# Fitting a Nanobody to HypA

Let's begin with the surface our binder covers: one side of a helix, the strands beside it and the adjoining loops. It belongs to hydrogenase maturation factor HypA from Chlorobium luteolum.

Here is the target: MHEMSIAMSIVDAVDAKARAEGAVRISLIELKIGKLAGILPEALRFCFSAAATGSLAGQAQLVIDEPDGRGRCSDCGHEFSVDFYYARCPECGSLRIVIVSGEEFLIQSIIIDEEGE

And the starting nanobody: EVQLVESGGGLVQPGGSLRLSCAASGFIISKHWMSWVRQAPGKGLEWIGRIRSDGTVRYNPSLKSLVTISRDNSKNTLYLQMNSLRAEDTATYYCARGSARIRFDGGNVEGYFEYWGQGTTVTVSS

Modelled complex:
Amino acid sequence: MHEMSIAMSIVDAVDAKARAEGAVRISLIELKIGKLAGILPEALRFCFSAAATGSLAGQAQLVIDEPDGRGRCSDCGHEFSVDFYYARCPECGSLRIVIVSGEEFLIQSIIIDEEGE
Amino acid sequence: EVQLVESGGGLVQPGGSLRLSCAASGFIISKHWMSWVRQAPGKGLEWIGRIRSDGTVRYNPSLKSLVTISRDNSKNTLYLQMNSLRAEDTATYYCARGSARIRFDGGNVEGYFEYWGQGTTVTVSS
Repeated sequence: MHEMSIAMSIVDAVDAKARAEGAVRISLIELKIGKLAGILPEALRFCFSAAATGSLAGQAQLVIDEPDGRGRCSDCGHEFSVDFYYARCPECGSLRIVIVSGEEFLIQSIIIDEEGE
Repeated sequence: EVQLVESGGGLVQPGGSLRLSCAASGFIISKHWMSWVRQAPGKGLEWIGRIRSDGTVRYNPSLKSLVTISRDNSKNTLYLQMNSLRAEDTATYYCARGSARIRFDGGNVEGYFEYWGQGTTVTVSS
């Protein structure tokens, strides 16, 4: 996915939620983006500043929690850290690995205000 | 200087009712997002609800049948009416000026506040 497209989608979602609550400003957006999600957080931050212009999120701080990739071997059950999908089990050498974390991509929360200054 | 002073706490029997007050000074209460928050002994903070500048109120869904938030702008005072009180409602109750945290996982709305009162303690016990 293109990070600008993702940034625009985040802005749309948080803007809609904040307006439904009667807010006039979003001061913080908390994201969870796993290290295996295929999204570069720094590229997203760069795109976000442009995407948020003119929205309630235009001045929002972006806080990104980045869970590590973890896998479990289907053959021996060993859990270990993974940096990419094609890791092999360090205990038995198996390629049959199930990813158990690191693929997260979600908006966790926002902080909203009524006052602007 | 901004000050918030809660009052009206005390001992109440289960099933009883209580009205808390929060007197504000140093600002005009109707120009700000105002909230009630509580903290039970040994527990984290729990947001109760907020009143907006236009007078509309949003409640924590788990508490909304038990509480009513109102204000009197001429007295610059915020109120929390609590009914059908239970032992688990024993807590220190705070009024606060500030923001809210909205969770996207369906969790409760939480407070994010720059100014707090000293709190007033409510004990529900027979």

Every structure and outcome here comes from computation, with nothing measured at the bench. Numbering is sequential along each chain. Each trial alters the baseline, our best design so far, beginning with a nanobody that cannot be reliably placed on HypA.

## 1. Alanine 100 to leucine

The thing to know about alanine 100 to leucine is that it strengthens the predicted interaction. The nanobody now settles into place, with Leu100 in its CDR3 loop hydrogen bonding, backbone to backbone, with target Ile112. Alanine could make that bond too, so leucine may help by favoring an extended chain. This becomes the baseline.

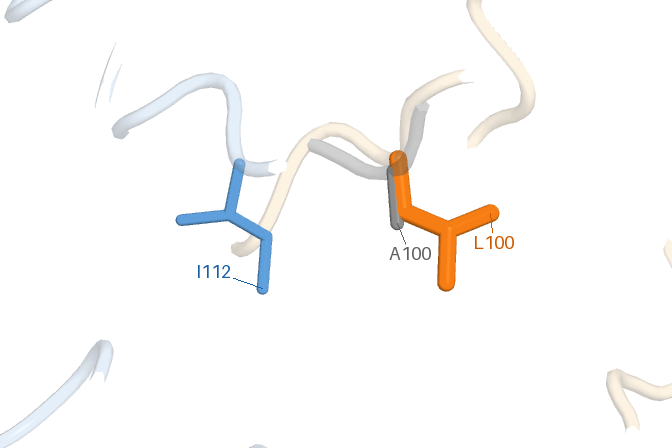
Alanine 100 to leucine beside target Ile112, with the old side chain gray, the new one orange and the target blue. Throughout, dashed lines are the polar contacts of just the one model drawn; the text counts only contacts that most of the models share.

## 2. Arginine 101 to lysine

The arginine 101 to lysine variant is predicted to keep about the baseline's affinity. Both positive side chains reach from CDR3 to form a salt bridge with target Glu30 and rest against Ser109 and Ile111. Arginine's hydrogen bond to Ser109 goes, apparently at little cost. The baseline keeps arginine.

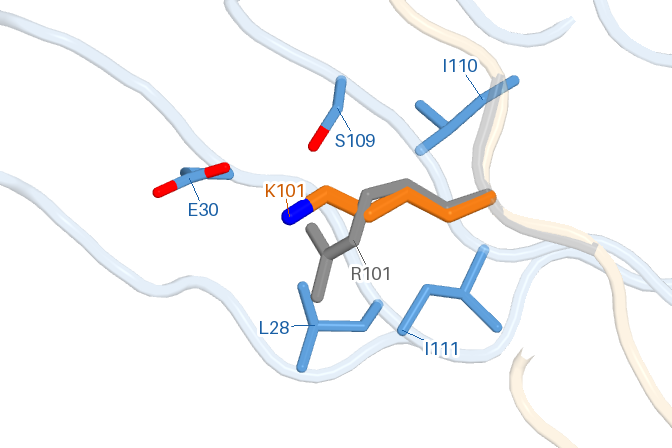
Arginine 101 to lysine, with target Glu30, Ser109 and Ile111.

## 3. Positions 53, 101 and 102

Predicted binding after serine 53 to histidine, arginine 101 to leucine and isoleucine 102 to tyrosine: reduced. In CDR2, His53 preserves a hydrogen bond to target Glu114. In CDR3, Leu101 gives up the bridge to target Glu30, while Tyr102 gains a hydrogen bond to target Lys17 but leaves Glu21 and Ile112. Either loss could matter, and none of the three is kept.

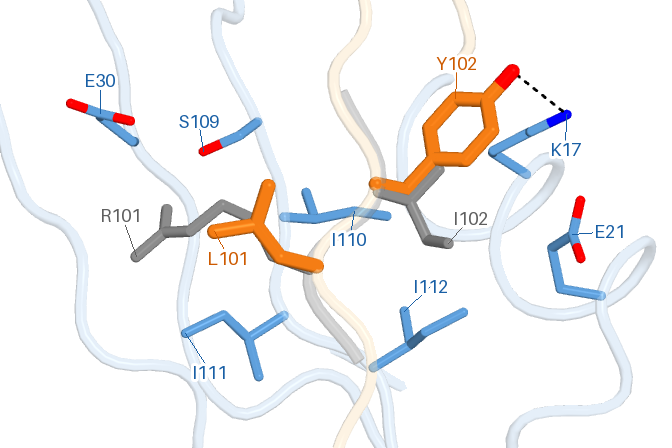
Isoleucine 102 to tyrosine and arginine 101 to leucine, with target Lys17, Glu21, Glu30 and Ile112.

## 4. Phenylalanine 104 to lysine

Where we change phenylalanine 104 to lysine, modelled affinity falls sharply. The CDR3 ring lies between Val14 and Lys17 of the target's helix and its strand from Ile107 to Ile110. With lysine, no dependable placement emerges, plausibly because a charge suits this largely greasy site poorly. Phenylalanine stays.

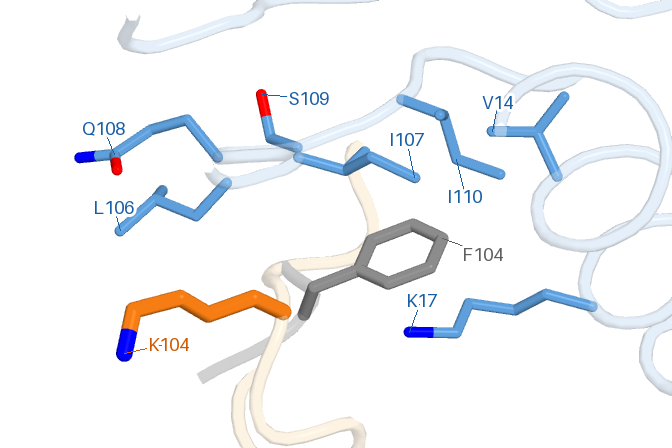
Phenylalanine 104 to lysine, with target Val14, Lys17, Ile107 and Ile110.

## 5. Positions 99, 102 and 104

Against the target, the variant with serine 99 to tryptophan, isoleucine 102 to valine and phenylalanine 104 to tryptophan is predicted to perform far worse than the baseline. The original CDR3 residues hydrogen bond to target Asp113, Ile110 and Gln108, respectively; now the whole arrangement is uncertain. Two tryptophans may crowd the interface, but we cannot separate the substitutions, and all are dropped.

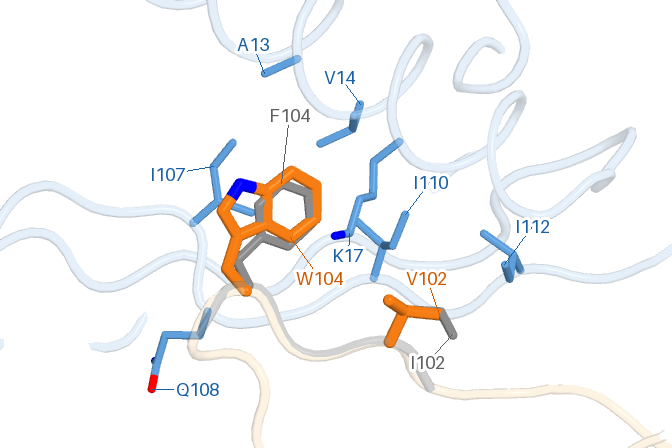
Phenylalanine 104 to tryptophan and isoleucine 102 to valine, with target Val14, Lys17, Ile110 and Ile112.

## 6. Positions 33, 101 and 104

Together, tryptophan 33 to serine, arginine 101 to lysine and phenylalanine 104 to isoleucine are expected to lower affinity greatly. No convincing complex remains. Lys101 is tolerated alone, so suspicion falls on the lost rings: Phe104, and Trp33 in CDR1, which covers target Ala23 and Ile112 through Glu114. The baseline stands.

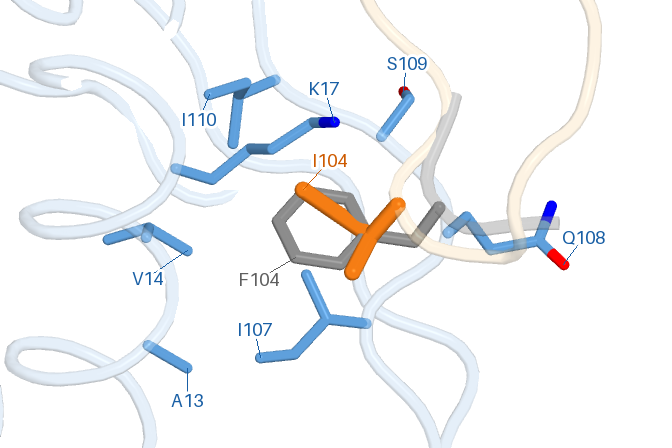
Phenylalanine 104 to isoleucine, with target Ala13, Val14, Lys17 and Ile107.

## 7. Arginine 103 to glycine

The thing to know about arginine 103 to glycine is that it weakens the predicted interaction. This CDR3 arginine only grazes target Gln108 and Ser109, but consider its neighbor. Binder Phe104 loses its packing against target residues 108 to 110, although it gains Ala13. Glycine's flexibility may loosen the loop, and we keep arginine.

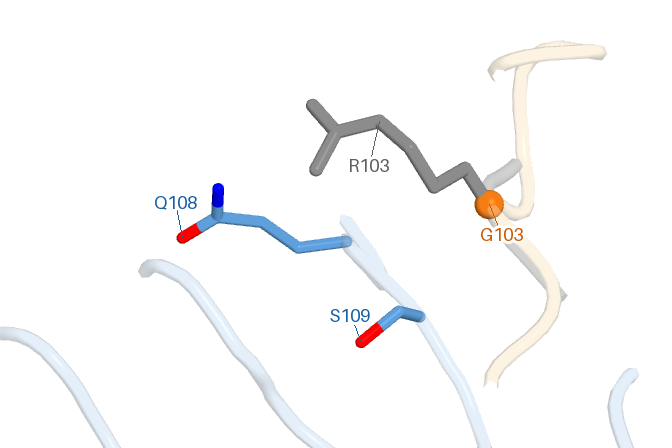
Arginine 103 to glycine, with target Gln108 and Ser109.

## 8. Serine 99 to methionine

The serine 99 to methionine variant is predicted to roughly match the baseline's affinity. Serine's hydrogen bond to target Asp113 gives way to packing along Ile111, Ile112 and Asp113. It looks like an even trade, and serine stays.

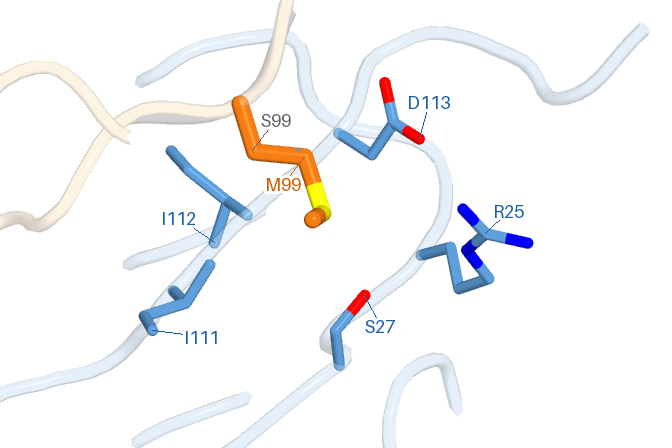
Serine 99 to methionine, with target Ile111, Ile112 and Asp113.

## 9. Positions 56, 102 and 104

Computed binding after threonine 56 to isoleucine, isoleucine 102 to valine and phenylalanine 104 to methionine: greatly improved. Position 56, in CDR2, makes no lasting contact either way. Val102 sits against target Ile110 and Ile112, where isoleucine meets Lys17, Glu21 and Ile112. Met104 keeps much of the ring's site and adds target Ala13, and both backbone hydrogen bonds survive.

A smaller branch beside a flexible hydrophobic chain may fit more snugly, though no single substitution can take the credit. All three enter the baseline.

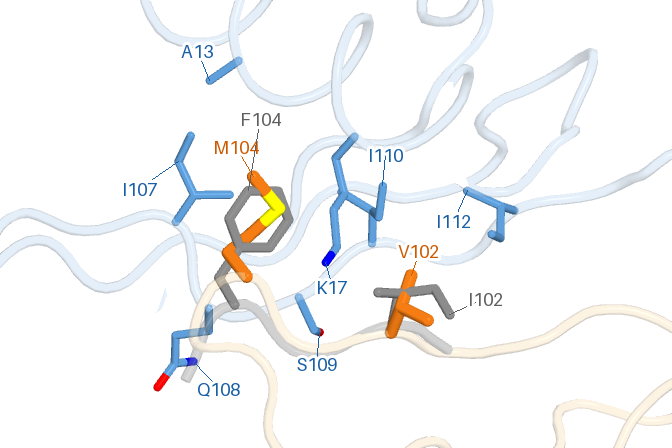
Phenylalanine 104 to methionine and isoleucine 102 to valine, with target Ala13, Lys17, Ile110 and Ile112.

## 10. Serine 99 to aspartate

Where we change serine 99 to aspartate, predicted affinity drops steeply. A hydrogen bond to target Asp113 is replaced by two negative charges close together, which likely repel. Binder Val102 also loses its packing against target Ile110. We retain serine.

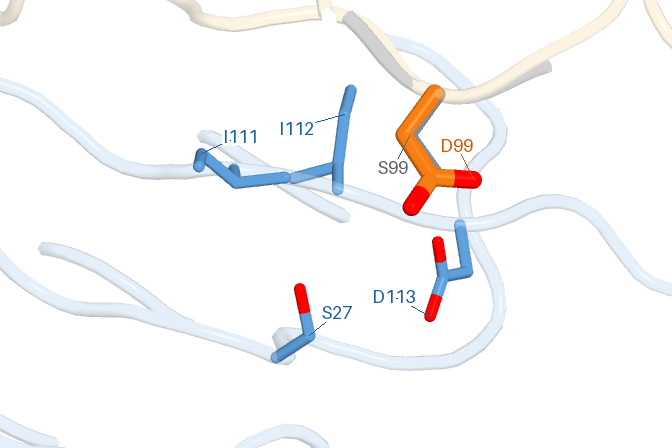
Serine 99 to aspartate, with target Ile111 and Asp113.

## 11. Serine 53 to alanine

Against the target, the serine 53 to alanine variant is predicted to outperform the baseline. Alanine surrenders a hydrogen bond and merely brushes target Glu114. However, binder His32 now bonds to that glutamate, and binder Arg50 forms a salt bridge with target Glu21. The benefit seems indirect, and we carry alanine forward.

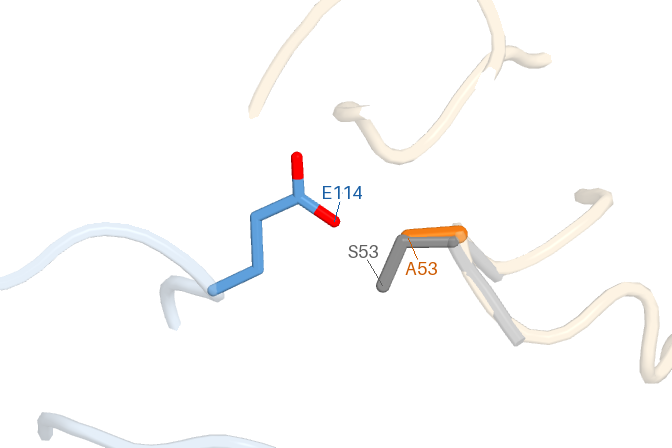
Serine 53 to alanine, with target Glu114.

## 12. Tryptophan 33 to valine

Tryptophan 33 to valine is expected to lower affinity. The broad ring spans target Ala23 and Ile112 through Glu114, whereas valine just skims Glu114 and Glu115. The nanobody shifts and loses both contacts gained in the previous trial. New ones, including a bridge from binder Arg50 to target Glu114, apparently cannot compensate. Tryptophan stays.

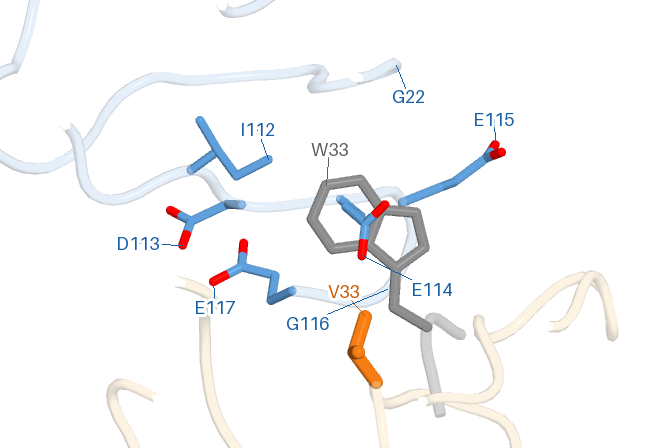
Tryptophan 33 to valine, with target Ile112, Asp113, Glu114 and Glu115.

## 13. Arginine 58 to alanine

The thing to know about arginine 58 to alanine is that it leaves the predicted interaction about the same. CDR2 loses a salt bridge to target Glu21, perhaps cheaply because binder Arg50 also pairs with that glutamate. The baseline is unchanged.

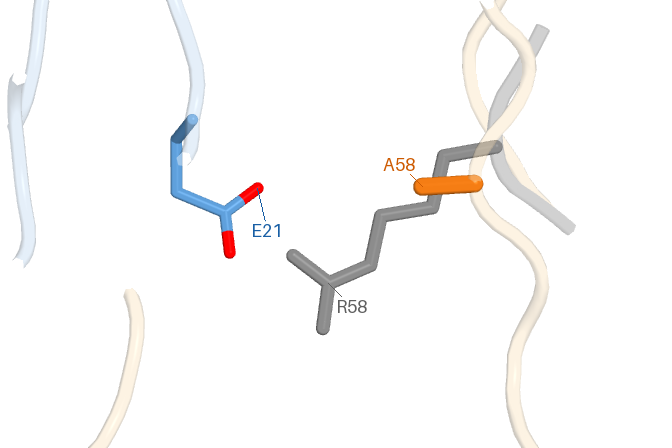
Arginine 58 to alanine, with target Glu21.

## 14. Leucine 100 to glutamate

The leucine 100 to glutamate variant is predicted to lose a great deal of affinity. The backbone bond to target Ile112 persists, but binder Trp33 and Val102 lose packing against target Asp113 and Ile110, respectively, while contacts appear at target Glu21 and Gly22. These shifts hardly explain so large a drop; negative charge near an acidic stretch of HypA may contribute. Leucine remains.

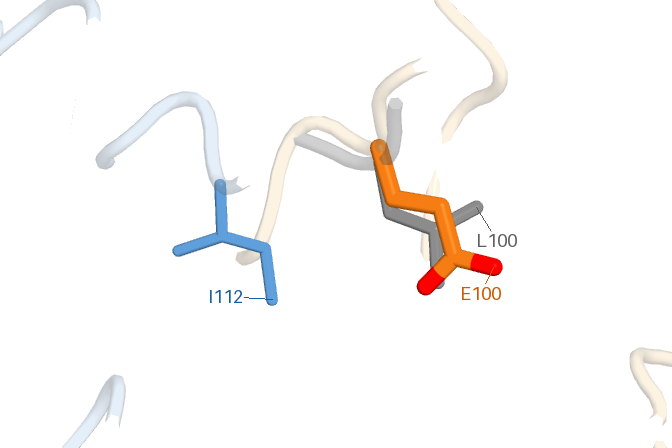
Leucine 100 to glutamate, with target Ile112.

## 15. Positions 100, 104 and 112

Modelled binding after leucine 100 to lysine, methionine 104 to tryptophan and tyrosine 112 to isoleucine: greatly reduced. All three original CDR3 residues touch the target strand, with binder Tyr112 leaning on target Ile111. The variant has no trustworthy placement, so contacts cannot identify the cause. None is kept.

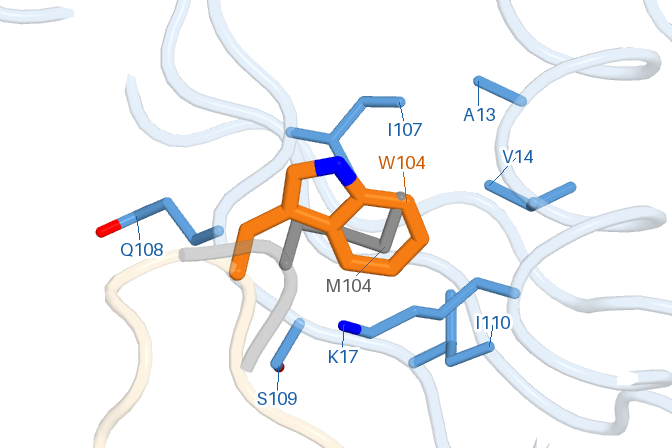
Methionine 104 to tryptophan, with target Ala13, Val14, Lys17 and Ile107.

## What HypA asks of a binder

Our best design carries Ala53, Ile56, Leu100, Val102 and Met104, and is predicted to bind far better than the start.

Its sequence: EVQLVESGGGLVQPGGSLRLSCAASGFIISKHWMSWVRQAPGKGLEWIGRIRADGIVRYNPSLKSLVTISRDNSKNTLYLQMNSLRAEDTATYYCARGSLRVRMDGGNVEGYFEYWGQGTTVTVSS

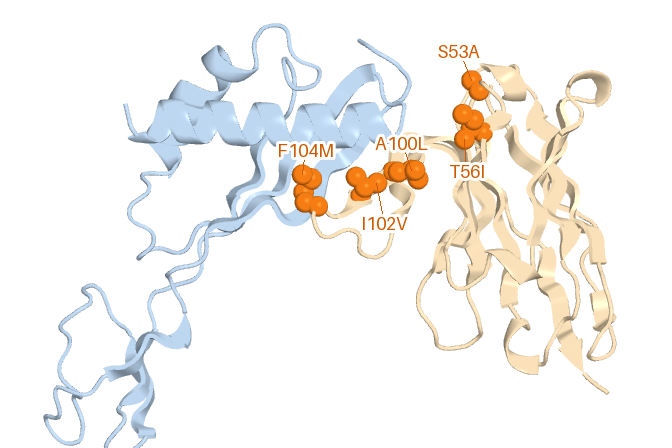
The whole final complex, with HypA pale blue, the nanobody pale orange and side chains that differ from the start as orange spheres.

So what do we take home? The predictions favor a CDR3 whose backbone at positions 100, 102 and 104 pairs with target Ile112, Ile110 and Gln108. They prefer hydrophobic side chains there: leucine, then valine and methionine, the latter two judged only in combination. Arginine or lysine at binder position 101 meets target Glu30. Outside CDR3, they favor a broad aromatic at 33 and a small alanine at 53, with binder His32 and Arg50 engaging target glutamates.

They argue against acidic residues at binder positions 99 and 100, lysine at 104, glycine at 103 and a small side chain at 33. Tryptophan at 104 also deserves caution, though it appears only alongside other substitutions.